Client: The target is an ACT domain-containing protein from Actinomycetospora: MTTLEPARTATPSTADVERAVNGPGRRPSRLPRPWTIVTTGGMPGVMTLASSLCELGYRVPDFSVDVHEGVSCSSVSCTVALTTGECSEFAEQLRLLPGVLSVEPY

The starting antibody Fv is: VH: QVQLVQSGAEVKKPGASVKVSCKASGYTSTNYTIHWVRQAPGQGLEWMGWILTGSGVQNYAQKVQGRVTMTADTSTSTAYMDLRSLRSDDTAVYYCARYDYRKGLAVWGQGTTVTVSS VL: DIVMTQTPLSLSVTPGQPASISCKSSQSLLVPDGRNLLYWYLQKPGQPPQLLIYEASNRASGVPDRFSGSGSGTDFTLKISRVEAEDVGIYYCMQGYSLPPTFGQGTKVEIK

Co-folded model of the target and the binder:
């Protein structure tokens, strides 16, 4: 009965989407999740982060940073495809990389 | 609590290879970062590289790039450092150290003496 | 590479007297959140390095309060308020700011 269900007018949250996709008996889905990662060490530090994300097998649909000579830290903005359960593991794993100062969901 | 126990001393000839092991003991995660640091006799400390044990992601110091391979076996909680084409100036004590996000190189193994001589 | 310079390279101290070791970096180790990525280690004779101070001023677990670290940016100091026989060894500073992590040359502390 398609006409009997209440229409929702609000944009669903990420949590609402995950519940619909990840219901009982289904495999968890990876959804795009924004992150801000601060690195030290200039361009080499950013390159270590980027190569590590690839080697670790994360899907990163976007990745942006401005690197300026003489600036002590770089703020990396990226989106990473993760399940809910993977988010804390992702942050903990990146904090194991030398030159990563902080890892925060946005 | 967490300890790093390394393999025993090695005596090698120039051109040979050495593989040093570093076993984590105590209740630990299987995913952690091990750094390798060496100390030549009477010298300071020299960093050689790191490995993230769960995935095998690694980074090597430029000076040893091409001669070193760092690996890990999560089933035995053991990290390995394999140094090839040994030279007399590779004579050193080799340490493994576990990286902590805030504390840096917080836990060190006891060291493995590698002597390279004719 | 960031160069770490320690002074003095050797220190002979009467038991119970204070000791002070300077560590200077070729670049600032201060990050925007206020941390300084500077670490102090003690290597006792025949032993591996052990962590004394992390992030310039925080004592590691089990380190006596006679050890203190201070400084910011490029200039750092380790102080021992009253040197004891068990404090003998070589002290190293290390920067964790950029790869490769680098160490000072070491300061040998001896009694008498």
């Amino acid at each position: 009965m398609t006409t009997l269900e209440p229409a929702r007018t609000a944009t669903p949250s990420t949590a609402d989407v995950e519940r619909a996709v990840n219901g009982p008996g289904r495999r968890p889905s990876r959804l795009p999740r924004p992150w801000t990662i601060v690195t030290t060490g200039g361009m080499p530090g950013v390159m270590t982060l980027a190569s590590s994300l690839c080697e670790l097998g994360y899907r990163v649909p976007d990745f942006s940073v401005d690197v300026h000579e003489g600036v002590s830290c770089s703020s990396v903005s990226c989106t990473v495809a993760l399940t809910t359960g993977e988010c804390s593991e992702f942050a903990e794993q990146l904090r194991l990389l030398p030159g990563v100062l902080s890892v925060e969901p946005y | 609590q967490v300890q790093l126990v390394q393999s025993g001393a090695e005596v090698k000839k120039p051109g040979a290879s050495v593989k040093v092991s570093c076993k984590a003991s105590g209740y630990t995660s299987t995913n952690y970062t091990i750094h390798w640091v060496r100390q030549a006799p009477g010298q300071g400390l020299e960093w050689m590289g790191w490995i993230l044990t769960g995935s095998g992601v690694q980074n090597y110091a430029q000076k040893v790039q091409g001669r070193v391979t760092m690996t890990a076996d999560t089933s035995t909680s053991t990290a390995y450092m394999d140094l090839r084409s040994l030279r007399s100036d590779d004579t050193a004590v080799y340490y493994c150290a576990r990286y902590d996000y805030r504390k840096g190189l917080a836990v060190w193994g006891q060291g493995t003496t590698v002597t390279v001589s004719s | 590479d960031i160069v770490m310079t320690q002074t003095p390279l050797s220190l002979s101290v009467t038991p119970g007297q204070p000791a002070s070791i300077s560590c200077k970096s070729s670049q600032s180790l201060l990050v925007p959140d206020g941390r300084n990525l500077l670490y102090w280690y003690l290597q006792k004779p025949g032993q591996p390095p052990q962590l004394l101070i992390y992030e310039a001023s925080n004592r590691a677990s089990g380190v006596p309060d006679r050890f203190s670290g201070s400084g910011s940016g490029t200039d750092f100091t380790l102080k021992i308020s009253r040197v004891e026989a068990e404090d003998v060894g070589i002290y190293y500073c290390m920067q964790g700011y950029s790869l490769p992590p680098t160490f000072g040359q070491g300061t040998k502390v001896e009694i008498k």

Consultant: All structures and binding effects here are model predictions, so experiments might show something different.

Client: Numbering each chain sequentially, heavy L52 touches target L96, and light Y97 hydrogen-bonds to target T40 and S72. If I introduce heavy L52→T + light Y97→S, does binding go down?

Consultant: Yes, predicted binding drops sharply, and no reliable pose emerges. Both side chains become smaller, but neither swap can be blamed alone.

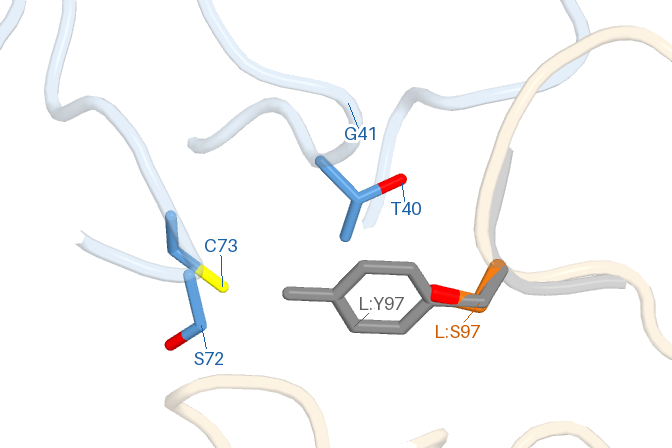
Light Y97→S overlaid on the earlier pose near target T40 and S72, with the old side chain gray, the new one orange and the target blue. Here and below, any dashes link polar atoms that lie close in one sampled model; only those that persist from model to model count as bonds in the text.

Client: Heavy T33 hydrogen-bonds to the backbone of target L96. Is the heavy T33→L mutant a poorer binder than the start?

Consultant: Yes, it is predicted to be far poorer, with no convincing placement. Leucine cannot make that side-chain bond, and may simply be too large here.

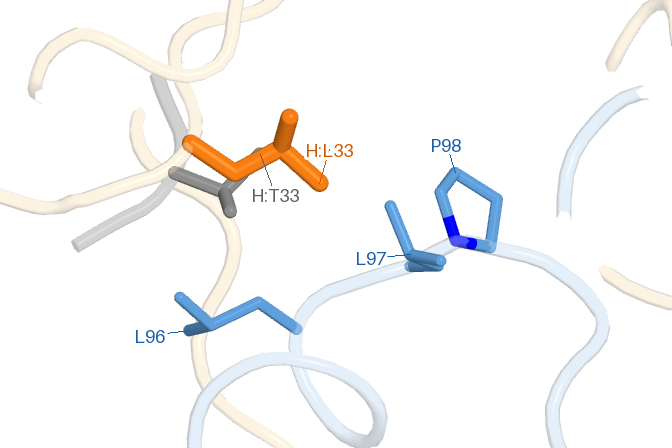
Heavy T33→L beside target L96, L97 and P98.

Client: Heavy Y101 rests against target R95 and L101, bonding to the latter's backbone. Is heavy Y101→P enhancing, neutral or detrimental for affinity?

Consultant: Enhancing, as modelled, so this becomes the running best. Proline touches target L96 instead, and light R35 also loses its hydrogen bond to target L101. A stiffer CDR-H3 loop may outweigh the lost bonds.

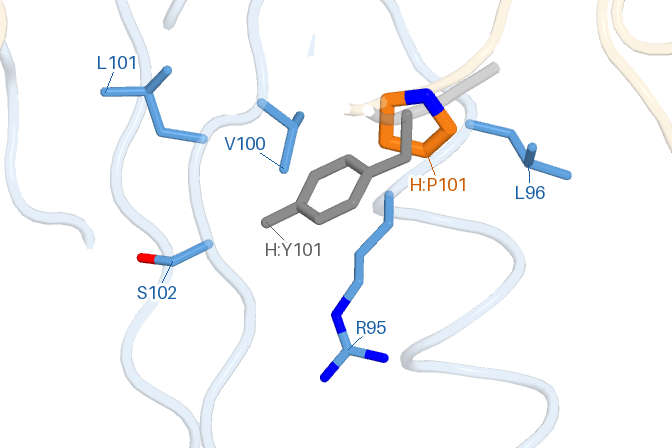
Heavy Y101→P with target R95, L96 and L101.

Client: Heavy Y99 lies against target L96 and P98. If I add heavy Y99→P, does binding go down?

Consultant: Yes, computed binding falls steeply, leaving no dependable pose. Proline removes the aromatic surface and may distort the loop.

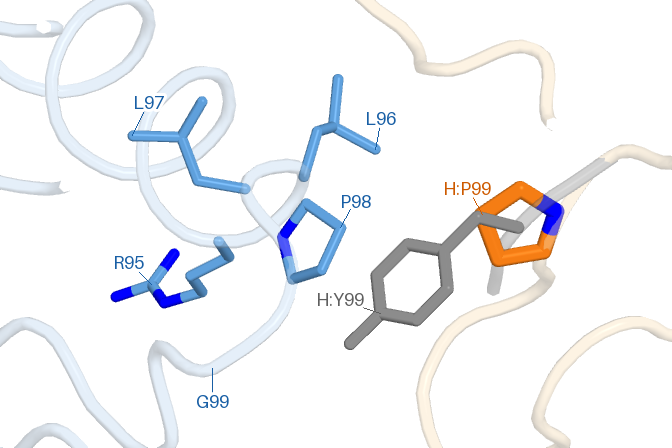
Heavy Y99→P overlaid on the earlier pose, near target L96 and P98.

Client: Heavy S55 grazes target L56 and Q93, while light Y97 holds target T40 and S72. Is heavy S55→F + light Y97→Q a poorer binder than the running best?

Consultant: Yes, much poorer in the prediction. The antibody docks differently, with phenylalanine against target L53, C54, Y58 and V60, and glutamine skimming target G42, M43 and S72. Either swap could be responsible.

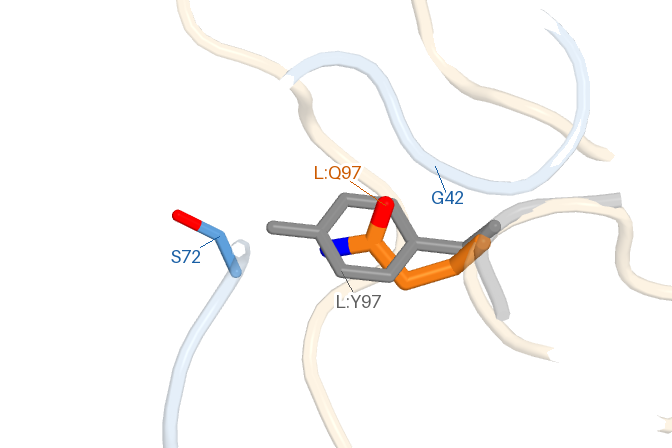
Light Y97→Q near target G42 and S72, with the old binder overlaid on the new pose.

Client: How would you classify light Y97→G, which removes the ring lying against target T40 and S72?

Consultant: Neutral for predicted affinity, so tyrosine stays. Glycine keeps the backbone hydrogen bond to target T40, and light R35 regains its bond to target L101. The backbone seems to matter more here than the ring.

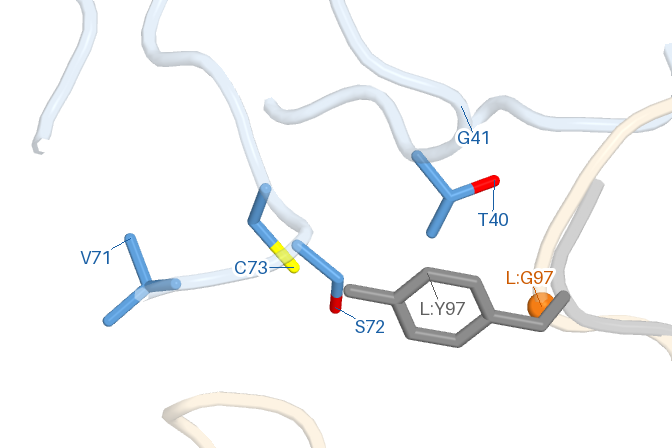
Light Y97→G with target T40, G41 and S72.

Client: If I introduce heavy S55→L, where serine brushes target L56 and Q93, does binding go down?

Consultant: Yes, modelled binding drops a long way. Leucine meets target C54 and V60 in another pose, suggesting that the original arrangement cannot accommodate its bulk.

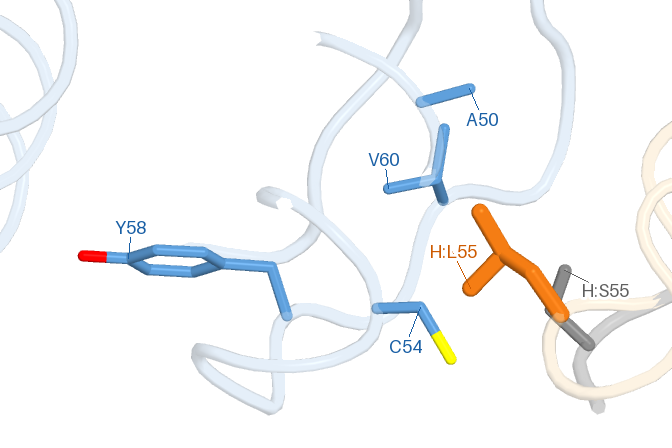
Heavy S55→L near target C54 and V60, with the old binder overlaid on the new pose.

Client: Heavy T33 touches target P98 besides bonding to target L96. Is heavy T33→V a poorer binder than the running best?

Consultant: No, it is predicted to bind better and is carried forward. Valine nestles against both residues, though heavy Y99 loses contact with target L96. Unlike leucine, valine preserves threonine's size and branching, and trading hydroxyl for methyl probably suits this nonpolar patch.

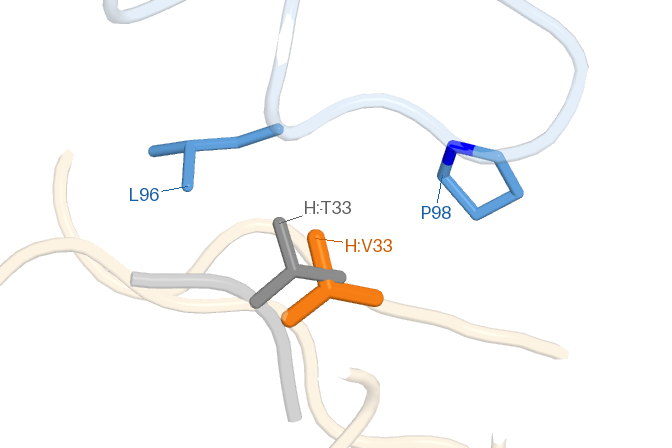
Heavy T33→V beside target L96 and P98.

Client: Back at the serine bordering target L56 and Q93, is heavy S55→Y enhancing, neutral or detrimental?

Consultant: Strongly detrimental to computed affinity. The antibody repositions, putting tyrosine against target C54 and Y58. Like phenylalanine and leucine, it is probably too big.

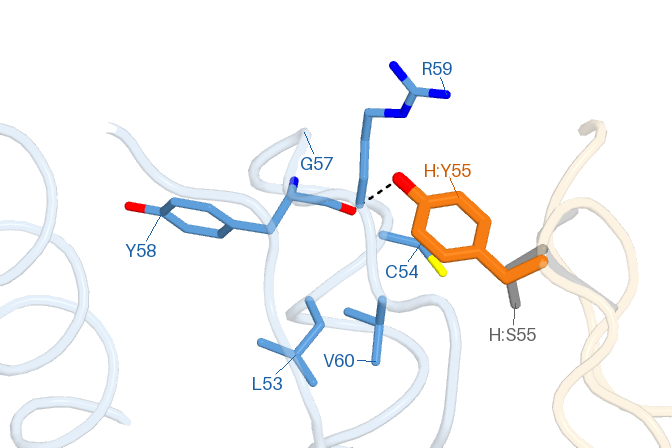
Heavy S55→Y near target C54 and Y58, with the old binder overlaid on the new pose.

Client: Heavy Y99 contacts target P98, and light R35 just reaches target L101. With heavy Y99→F + light R35→H, does binding go down?

Consultant: Yes, a large drop is expected. In a changed pose, phenylalanine meets target M43, P44 and M47, while histidine finds no lasting partner. The lost hydroxyl, the lost arginine or both could matter.

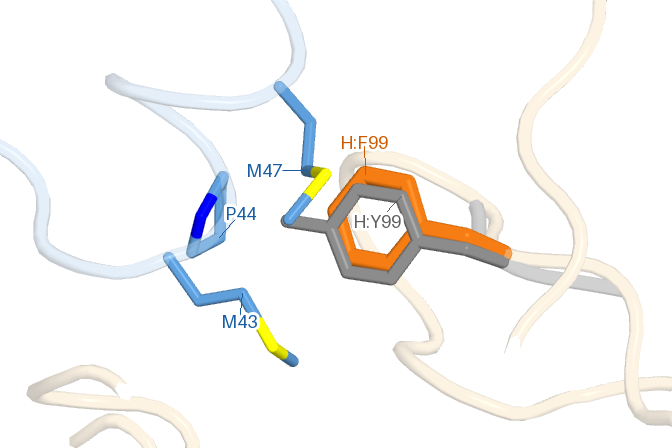
Heavy Y99→F near target M43, P44 and M47, with the old binder overlaid on the new pose.

Client: Light P32 sits against target C73. Is the light P32→Y mutant a poorer binder?

Consultant: Yes, far poorer as modelled. The pose changes, and tyrosine makes no consistent target contact. Compact, rigid proline may shape CDR-L1 to fit this surface.

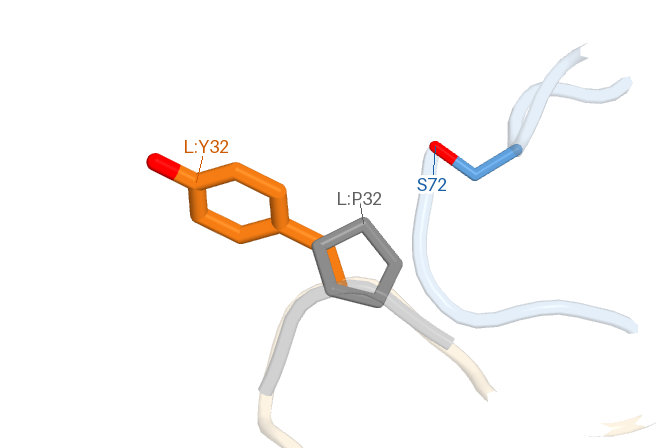
Light P32→Y near target S72, with the old binder overlaid on the new pose.

Client: Heavy V57 meets target helix residues S52, E55 and L56, and heavy Q58 skims target E55. How would you classify heavy V57→L + heavy Q58→T?

Consultant: Enhancing, by prediction, and both swaps join the running best. Leucine keeps the helix contacts and also reaches target L97, while threonine remains peripheral. Light Y97 gains a hydrogen bond to the backbone of target G41. Fuller nonpolar packing is a plausible reason, but neither swap is isolated.

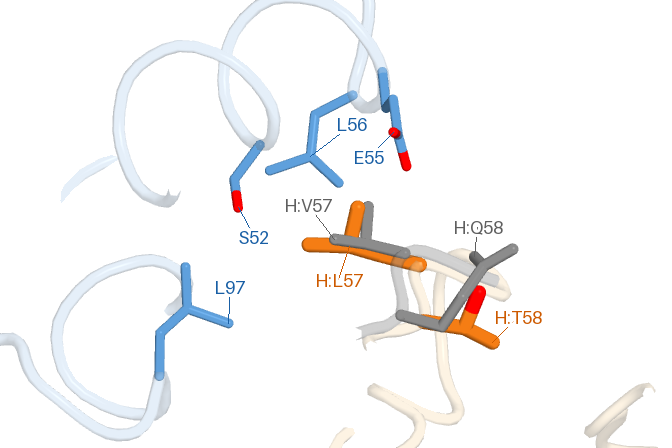
Heavy V57→L + heavy Q58→T with target S52, E55, L56 and L97.

Client: Heavy L57 now spans that helix and target L97, and heavy Y99 touches target P98. If I introduce heavy L57→T + heavy Y99→R, does binding go down?

Consultant: Yes, predicted binding plunges. The pose shifts, and arginine bonds to the backbone of target R95, L97 and V100. Threonine loses steady contact, heavy W50 leaves target L97, and heavy L52 slides onto target L97 and P98. The new bonds apparently cannot make up for the disrupted packing.

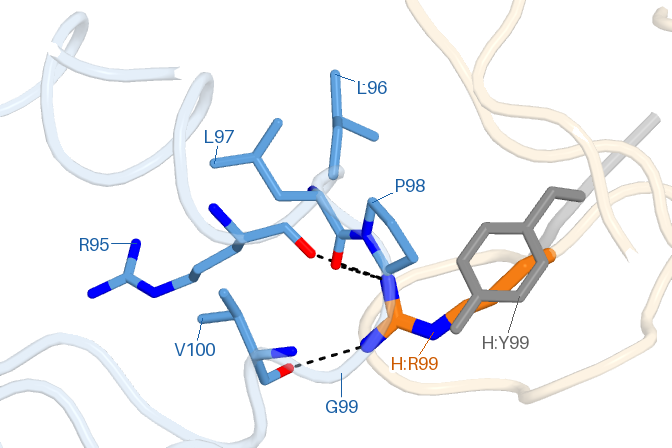
Heavy Y99→R with target R95, L97, P98 and V100.

Client: Heavy L52 leans on target Q93 and L96. Is heavy L52→P a poorer binder than the running best?

Consultant: Yes, it is computed to be much poorer, with no trustworthy pose. Proline lacks leucine's reach, as did threonine in the earlier pair, and may also strain CDR-H2.

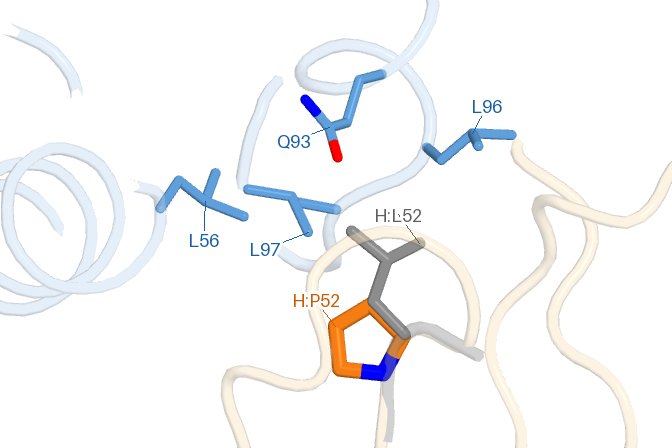
Heavy L52→P overlaid on the earlier pose, near target Q93 and L96.

Client: Light L30 hydrogen-bonds through its backbone to target S72. Is light L30→Y enhancing, neutral or detrimental?

Consultant: Neutral in the model, so leucine stays. Tyrosine keeps the same backbone bond, which probably explains the tolerance.

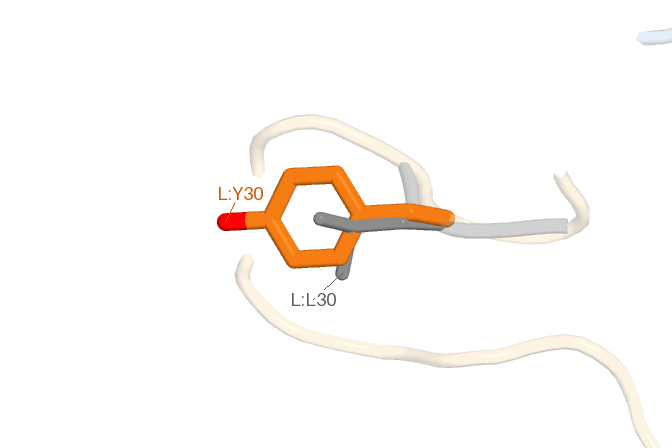
Light L30→Y, with no target residue close enough to draw.

Client: Light Y97 touches and hydrogen-bonds to target T40, G41 and S72. With light Y97→L, does binding go down?

Consultant: No, predicted binding holds steady, and the running best is unchanged. Leucine keeps the backbone bond to target T40 and touches target T40 and S72, while heavy H35 gains contact with target P98. The other hydrogen bonds appear dispensable.

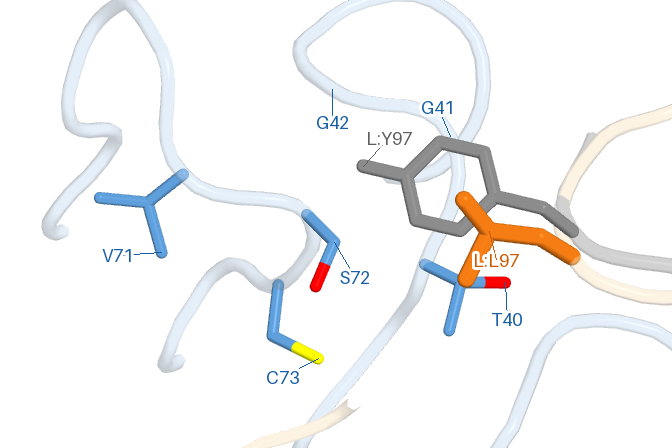
Light Y97→L with target T40, G41 and S72.

Client: Which design ranks highest overall?

Consultant: The one with heavy T33→V + V57→L + Q58→T + Y101→P and the starting light chain. It is predicted to bind far better than the start, with a confidently modelled interface: VH: QVQLVQSGAEVKKPGASVKVSCKASGYTSTNYVIHWVRQAPGQGLEWMGWILTGSGLTNYAQKVQGRVTMTADTSTSTAYMDLRSLRSDDTAVYYCARYDPRKGLAVWGQGTTVTVSS VL: DIVMTQTPLSLSVTPGQPASISCKSSQSLLVPDGRNLLYWYLQKPGQPPQLLIYEASNRASGVPDRFSGSGSGTDFTLKISRVEAEDVGIYYCMQGYSLPPTFGQGTKVEIK

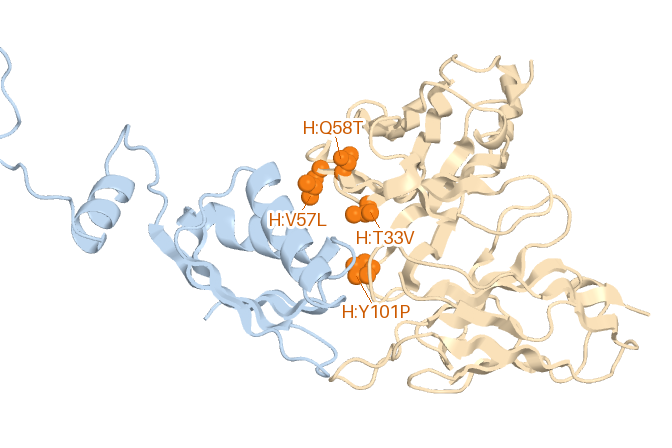
The final complex, with the target pale blue, the binder pale orange and side chains that differ from the start as orange spheres.

Client: So what does this target want from a binder?

Consultant: The predictions favor closely fitted nonpolar packing around target L96, L97 and P98. That means small, branched valine at heavy 33, aromatic heavy W50 and Y99, and leucines at heavy 52 and 57, the latter also covering the target helix. Proline suits heavy 101 and light 32. Light 30 and 97 supply backbone hydrogen bonds to target loops and tolerate some side-chain variety.

They disfavor bulk at heavy 55, leucine at heavy 33, tyrosine at light 32, and proline at heavy 52 or 99. Every mutant that moves the pose ranks far lower, whatever new contacts it makes.